# Shaping a minibinder for a Cannabis sativa inhibitor I9 domain-containing protein

Target sequence: MAMADENSSSSSIHIIYTEQPPNNEEPKAYHIGILASVLGSEAAAKEALAYSYTNSASGFSAKLTPQQVALLSKDPRVLQVLPNRKMELHSGKNKAIGMLH

Starting binder, 77 residues: SRRRRIYRRLVRKYERKLKKKFPSFKIEFIPVFSEKGGELEPSLQLIIEGEDPELMKEALFMIQVYVNNIEKEFAAQ

Backbone model:
């Protein structure tokens, strides 16, 4: 019975594109801080975080409910929140080919 | 047509941005046009080649952002 309520709230992986961290802040800590602001704790943020992009990109992916997406979308540090798209990748060695709509 | 030119211009804009972010990768954005019920339905074929798998994850992340930008800007035209 409790599982049905969790399934009805439906969380899923999202892509969160963010501002660059200010003042030499460590990028992963920056992403965890943003995520914690809508999840209520750093511990919850670390569990929901799927990947932190720290090199050329600034953002992360995380498992979020629609309510959490709405809160993140209003955060001034967050530039975009997107559902994770499936890309059909046809890969050879070190190559990705895909189609997006 | 004018709509095809607009879409190509947007695709070229973001292809250049991606190439600047990932200069070690070979990157090609290929517009694909189809028409259903008289409406242009553009889509995008992506070819990206590089040897760094961690950097590839970064590029694929940014591709999702840029494709969303293309779609929003095209819809606003």
């Amino acid at each position: 019975m409790a599982m049905a309520d969790e399934n009805s709230s439906s969380s899923s992986i999202h892509i969160i594109y963010t501002e660059q961290p200010p003042n030499n802040e460590e990028p992963k800590a920056y992403h965890i801080g943003i995520l914690a602001s809508v999840l209520g704790s750093e511990a919850a943020a670390k569990e929901a975080l799927a990947y932190s992009y720290t090199n050329s990109a600034s953002g992360f992916s995380a498992k979020l409910t629609p309510q959490q997406v709405a809160l993140l979308s209003k955060d001034p540090r967050v530039l975009q929140v997107l559902p994770n798209r499936k890309m059909e990748l046809h890969s050879g060695k070190n190559k990705a080919i895909g189609m997006l709509h | 047509s004018r709509r095809r030119r607009i879409y190509r211009r947007l695709v070229r804009k973001y292809e250049r941005k991606l190439k600047k972010k990932f200069p070690s990768f070979k990157i090609e954005f290929i517009p694909v046009f189809s028409e259903k019920g008289g409406e242009l339905e553009p889509s995008l074929q992506l070819i990206i080649e590089g040897e760094d798998p961690e950097l590839m994850k970064e590029a694929l992340f940014m591709i999702q952002v840029y494709v969303n930008n293309i779609e929003k800007e095209f819809a606003a035209q």

The binder's second strand pairs with the target between Asn94 and Leu100. Its second helix lies across the target's sheet, near Ile15 and Tyr17, and reaches the target's Thr54–Ser58 loop.

Structures and outcomes alike are computed rather than measured, with each change judged from a predicted interface. Every step makes its replacements in the current lead, the best binder so far, and is compared with it.

## 1. What does p.Glu58Gln do in the second helix?

Result: It is predicted to be very harmful, and the starting binder remains the current lead. Glu58 hydrogen-bonds to the target backbone from Thr54 through Ala57 and rests against target Tyr53 and Asn55. Glutamine keeps only the Ser56 bond and the Asn55 contact. The loop probably wants a carboxylate, whose oxygens can both accept bonds from backbone NH groups.

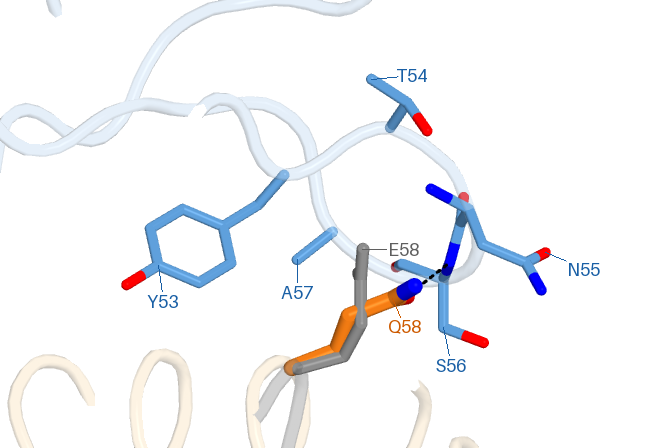
The p.Glu58Gln replacement beside target Tyr53 through Ala57, with the old side chain gray, the new one orange and target residues blue. Here and below, any dashes link polar atoms that lie close in one sampled model; the text goes by what most predictions agree on, which may be fewer bonds.

## 2. What follows from p.Lys21Glu with p.Ser43Ala?

Result: The pair is computed to be unfavorable and is dropped. In the first helix, Lys21 bonds to the backbone of target Ser56, which glutamate only grazes. On the second strand, alanine preserves serine's contact with target His101. The salt bridge from binder Glu49 to target Lys95 also disappears. The lost polar links may matter, but neither replacement is tested alone.

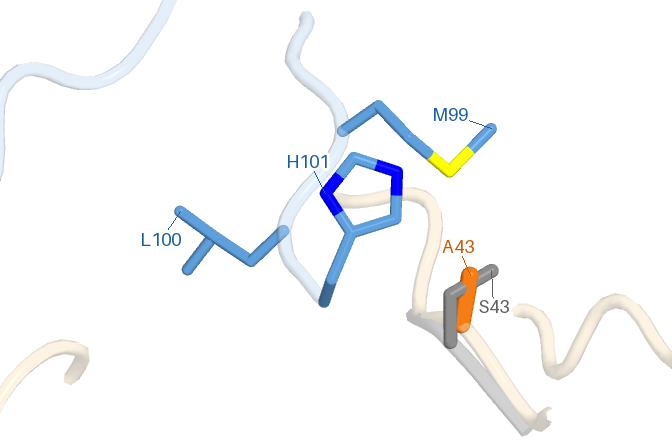
The p.Ser43Ala replacement with target Met99, Leu100 and His101.

## 3. How does the second strand respond to p.Leu44Pro?

Result: The change is predicted to be harmless, though no gain, so the current lead stays. Proline, which lacks a backbone NH, loses leucine's backbone bond with target Leu100 and just brushes target Gly98. Binder Leu46 also leaves Leu100. This end of the strand pairing appears dispensable.

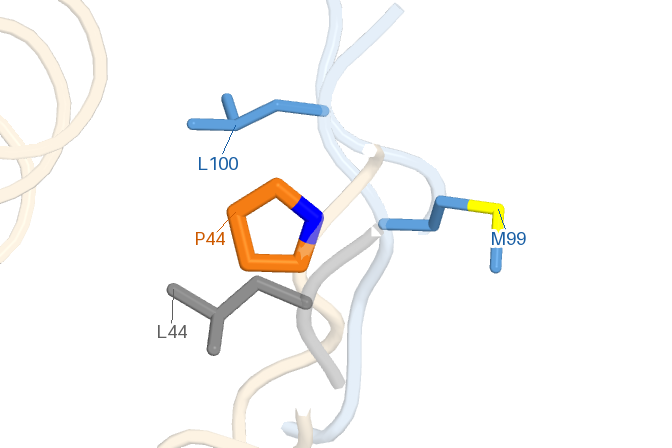
The p.Leu44Pro replacement near target Met99 and Leu100.

## 4. What about p.Phe22Leu and p.Glu51Asp, both in loops?

Result: The calculation disfavors them, and neither is kept. Leucine still touches target Ser56, and aspartate adds a backbone hydrogen bond with target Asn94, which glutamate hardly reached. However, binder Glu58 loses its bond to target Ala57, and binder Phe61 shifts from target Ile16 toward Ser58. These indirect changes may outweigh the new bond.

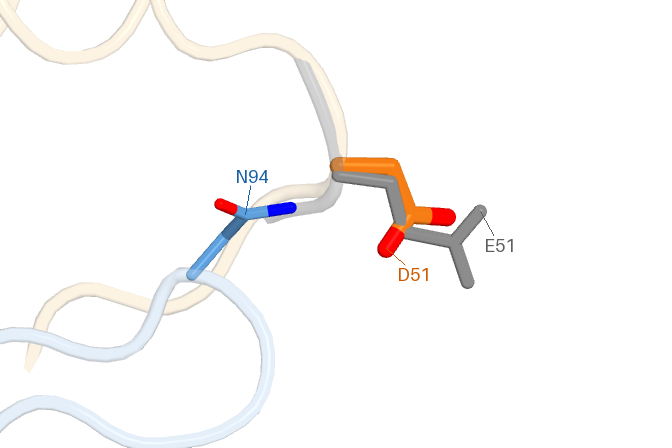
The p.Glu51Asp replacement next to target Asn94.

## 5. What does the added hydroxyl of p.Phe61Tyr do?

Result: This variant is predicted to bind much more weakly and is discarded. Phe61, in the second helix, nestles among target Ile15, Ile16, Tyr17, Tyr53, Ala57 and Gly59. Tyrosine bonds to the backbone of target Ser58 but gives up Ile16 and Tyr17, while binder Glu58 loses its bond to target Ala57. The pocket seems too snug for the hydroxyl.

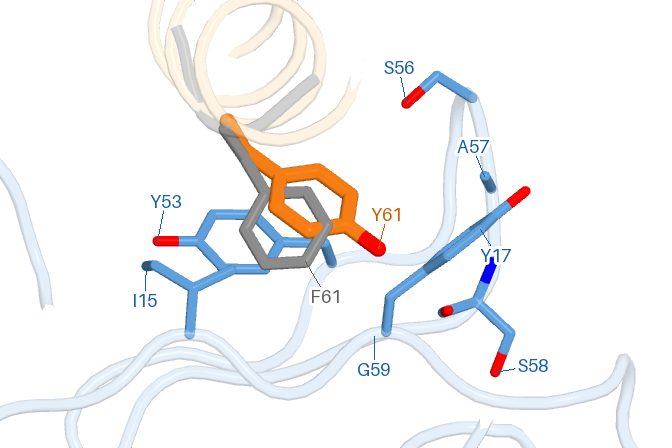
The p.Phe61Tyr replacement among target Ile15, Tyr17, Tyr53, Ser58 and Gly59.

## 6. How does p.Phe61Asn fare in the same pocket?

Result: It is strongly disfavored by the calculation and goes no further. The binder cannot be placed reliably, so its contacts are unknown. A small polar amide is presumably a poor substitute for a ring in this largely nonpolar hollow.

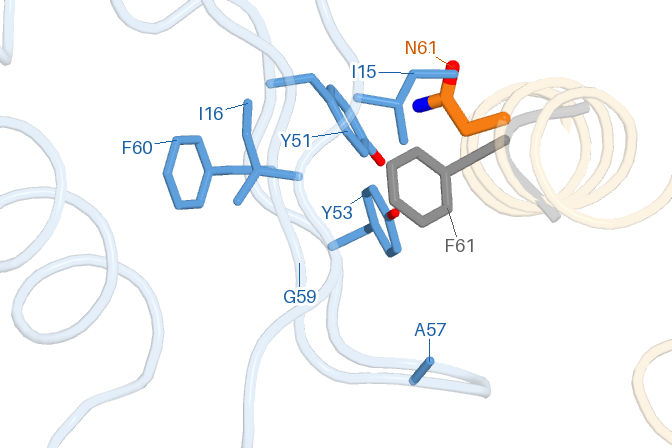
The p.Phe61Asn replacement with target Ile15, Ile16, Tyr53, Ala57 and Gly59.

## 7. What happens with p.Leu46Phe on the second strand?

Result: The replacement is predicted to be helpful, and this design becomes the current lead. Leucine's side chain leaned on target Leu100. Phenylalanine instead reaches target Met87, Leu89 and Gly98, while keeping the backbone bond with Gly98. Binder Val32 and Gln64 also gain contact with target Met99 and Met87, respectively. The broad ring likely fills a hydrophobic patch that leucine left open.

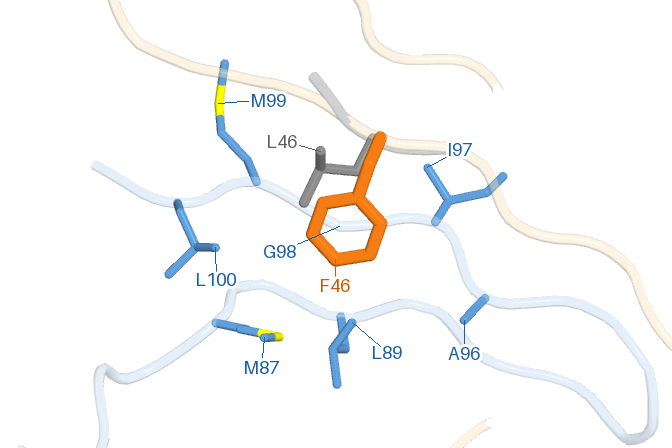
The p.Leu46Phe replacement facing target Met87, Leu89, Gly98 and Leu100.

## 8. What do p.Glu54Met and p.Met62Ile do to the second helix?

Result: Together they are computed to be highly unfavorable and are set aside. Methionine trades Glu54's hydrogen bond to target Tyr51 for simple contact. Isoleucine meets target Tyr17 and Ala57, as Met62 did. Binder Glu58 and Phe61 lose contact with target Ala57 and Ile16, respectively. The missing bond or a branched residue crowding the helix could be responsible.

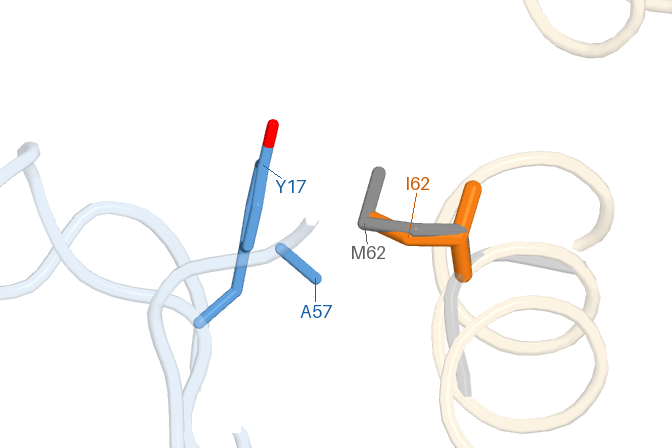
The p.Met62Ile replacement beside target Tyr17 and Ala57.

## 9. What comes of combining p.Glu58Leu and p.Val65Tyr?

Result: Predicted binding is far weaker, so the current lead stands. No dependable arrangement of the complex emerges. Leucine cannot make glutamate's bonds to the target loop, consistent with step 1. Tyrosine might also crowd target Tyr17, which Val65 touched, but its share is unknown.

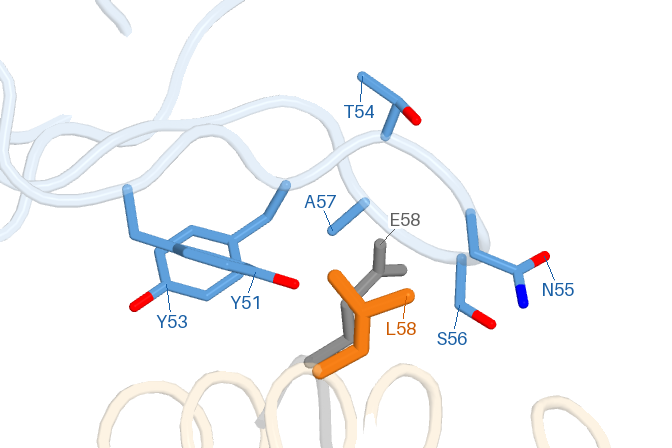
The p.Glu58Leu replacement with target Tyr53 and the Thr54–Ala57 stretch.

## 10. How do p.Val32Gly and p.Phe46Ala affect the strands?

Result: They are predicted to be harmful and are not retained. Glycine, on the first strand, loses valine's contact with target Met99. Alanine keeps the backbone bond to target Gly98 but cannot reach target Met87 or Leu89. Binder Leu60 and Gln64 also leave Met87. Backbone pairing apparently cannot make up for the lost nonpolar contact.

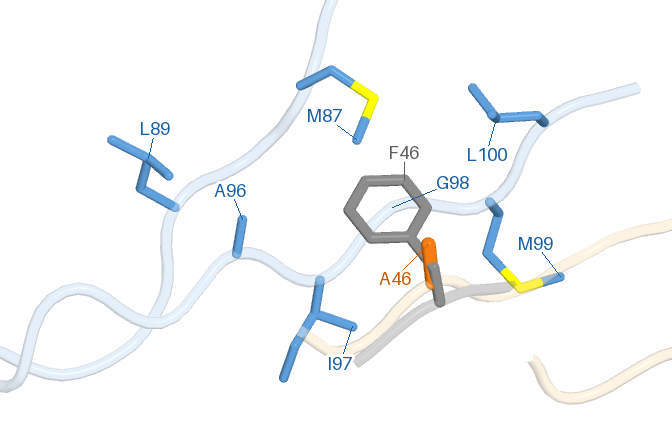
The p.Phe46Ala replacement opposite target Met87, Leu89 and Gly98.

## 11. What is the effect of p.Phe61Leu?

Result: The calculation disfavors it heavily, leaving the current lead in place. Leucine touches target Ile15 and Tyr53 but misses Ile16, Tyr17, Ala57 and Gly59. Being hydrophobic seems insufficient here without the ring's flat shape and reach.

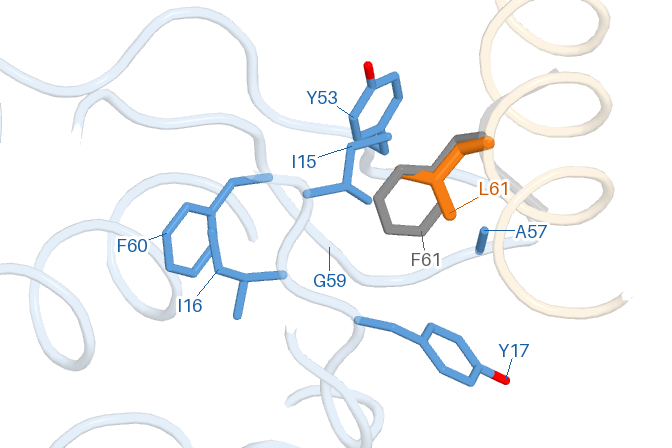
The p.Phe61Leu replacement among target Ile15, Tyr17, Tyr53 and Gly59.

## 12. Where do p.Leu44Val and p.Glu51Phe take the design?

Result: The variant is predicted to bind more tightly and takes over as the current lead. Valine gives up the backbone bond with target Leu100, a loss tolerated in step 3. Phenylalanine settles against target Asn94, which glutamate scarcely met. Binder Gln45 and Phe46 gain target Ile97 and Met99, respectively, while binder Gln64 exchanges its bonds to target Asn84 and Arg85 for contact with Leu100. Closer packing along the strand may explain the gain, though neither replacement can be credited alone.

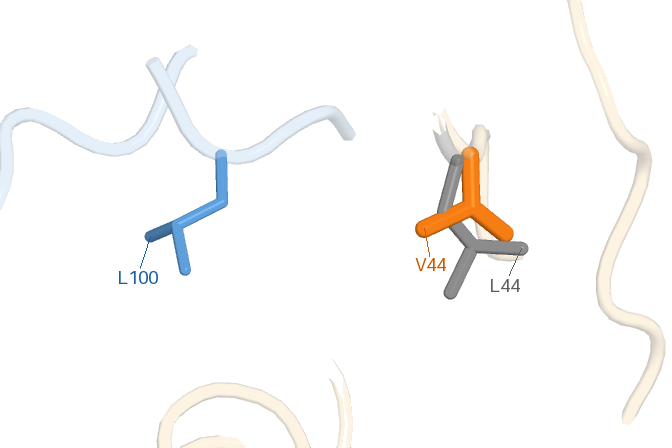
The p.Leu44Val replacement near target Leu100.

## 13. How does the flexible side chain of p.Phe61Met perform?

Result: It is computed to be unfavorable, so Phe61 stays. Methionine holds target Ile15 and Tyr53 but loses Tyr17, Ala57 and Gly59. Like leucine, it seems to fill only part of the pocket.

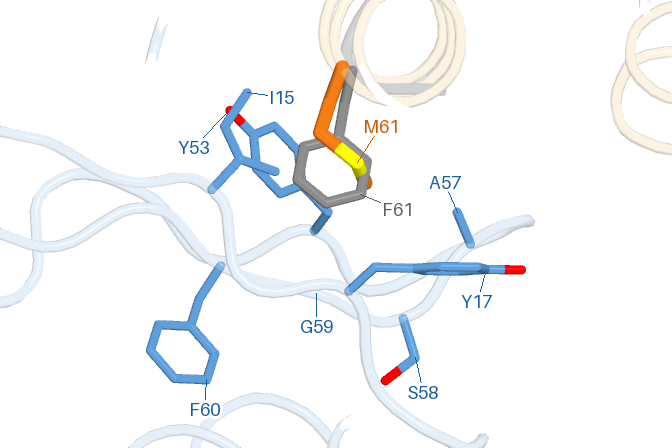
The p.Phe61Met replacement with target Ile15, Tyr17, Tyr53, Ala57 and Gly59.

## 14. What does p.Ile48Met change on the second strand?

Result: The calculation finds it essentially neutral, and the current lead keeps isoleucine. Both residues pair with target Ala96 through the backbone, which probably explains why the side chain makes little difference.

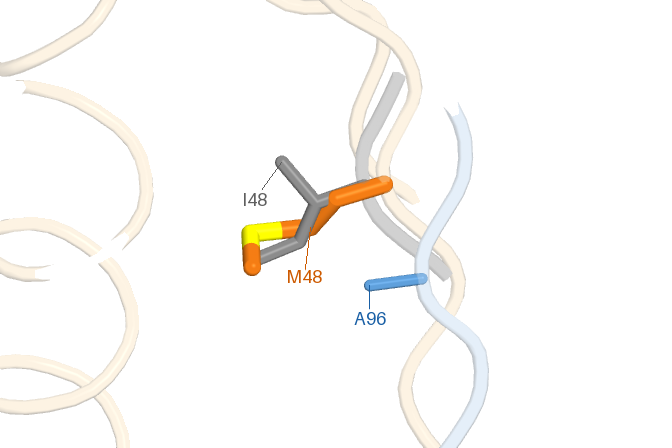
The p.Ile48Met replacement across from target Ala96.

## 15. What is the outcome of p.Lys21Leu with p.Phe46Val?

Result: The combination is predicted to be very harmful and is abandoned. Leucine loses lysine's bond to target Ser56. Valine loses both the ring's contacts with target Met87, Leu89 and Met99 and the backbone bond with target Gly98. Binder Phe51 also leaves target Asn94. This fits a need for bulk at position 46, although position 21 may contribute.

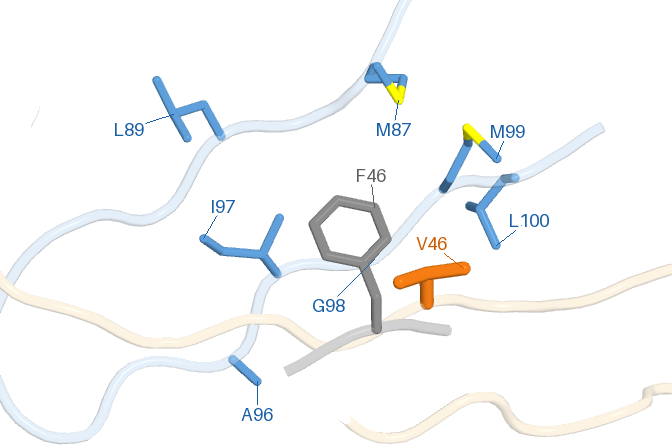
The p.Phe46Val replacement with target Met87, Leu89, Gly98 and Met99.

## 16. How do p.Glu58Lys and p.Val67Gln fare together?

Result: They are computed to be strongly unfavorable, and neither is adopted. The prediction offers no trustworthy placement. Lysine brings a positive charge to a target loop that appears to want an acceptor, while glutamine puts a polar group where valine met target Leu100. Either could contribute.

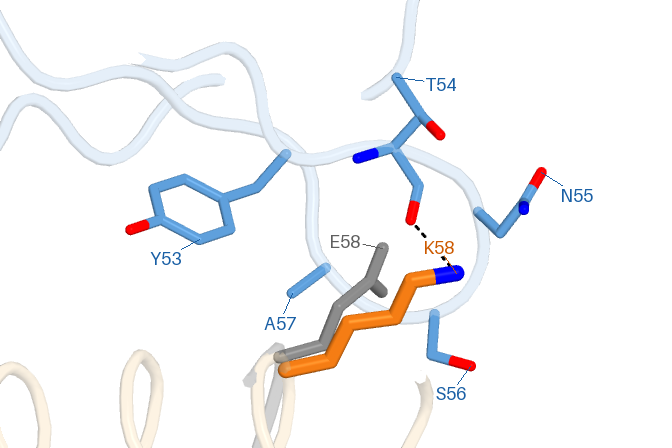
The p.Glu58Lys replacement with target Tyr53 through Ala57.

## 17. What follows from p.Ile48Val with p.Asn68His?

Result: The calculation favors the pair, making this the current lead. Valine maintains the backbone bond with target Ala96. In the second helix, histidine keeps asparagine's contact with target Leu82 but loses its bond to target Gln80. Binder Gln64 regains its bonds to target Asn84 and Arg85, while binder Lys21 leaves target Ser56. The restored bonds may help, but they also returned in step 15, so contacts alone do not explain the gain.

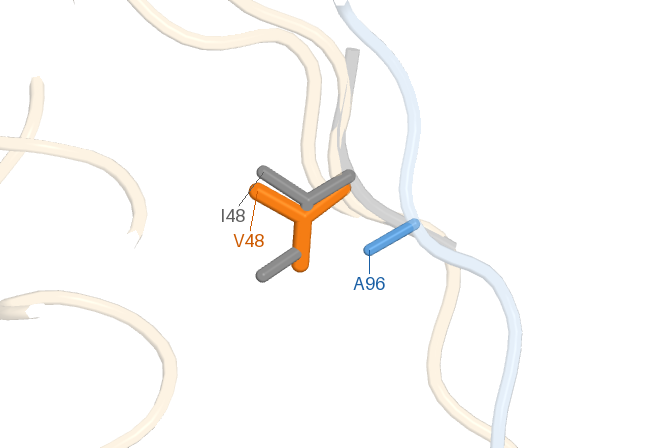
The p.Ile48Val replacement opposite target Ala96.

## 18. What does p.Val67Asn do in the second helix?

Result: It is predicted to be harmful, and Val67 is retained. Asparagine still touches target Leu100, and binder Gln64 and Val65 even gain contacts, so the contact pattern offers little explanation. A polar amide may suit that leucine less well than valine does.

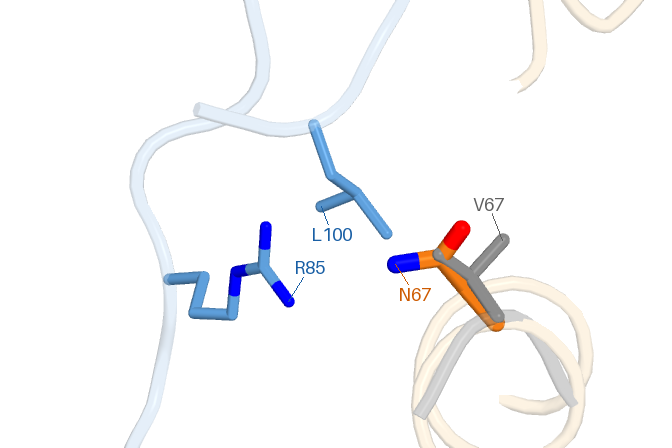
The p.Val67Asn replacement near target Arg85 and Leu100.

## The resulting design

The best design comes from step 17 and carries p.Leu44Val, p.Leu46Phe, p.Ile48Val, p.Glu51Phe and p.Asn68His. Its interface is confidently modelled, and it is predicted to bind much more tightly than the starting binder.

Final sequence: SRRRRIYRRLVRKYERKLKKKFPSFKIEFIPVFSEKGGELEPSVQFIVEGFDPELMKEALFMIQVYVHNIEKEFAAQ

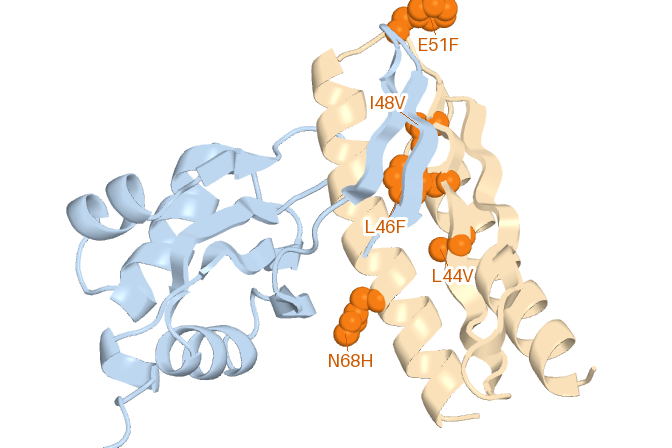
The whole final complex, with the target pale blue, the binder pale orange and side chains that differ from the start as orange spheres.

## What does this target want from a binder?

On the binder's second helix, the predictions favor glutamate at 58, bonded to the target's Thr54–Ala57 backbone, and phenylalanine at 61, filling the pocket between target Ile15, Tyr17 and Tyr53. Even close relatives such as glutamine and tyrosine are strongly disfavored, as is leucine at 61. Position 67, beside target Leu100, does better with nonpolar valine than with asparagine.

On the second strand, they favor backbone pairing with target Asn94, Ala96 and Gly98, plus an aromatic ring at binder position 46 to cover target Met87 and Leu89. Positions 44 and 48 tolerate some variation, while Phe51 and His68 are supported only as parts of paired replacements. The predictions argue against shrinking position 46 or disturbing the fit of Glu58 and Phe61, even in exchange for a new hydrogen bond.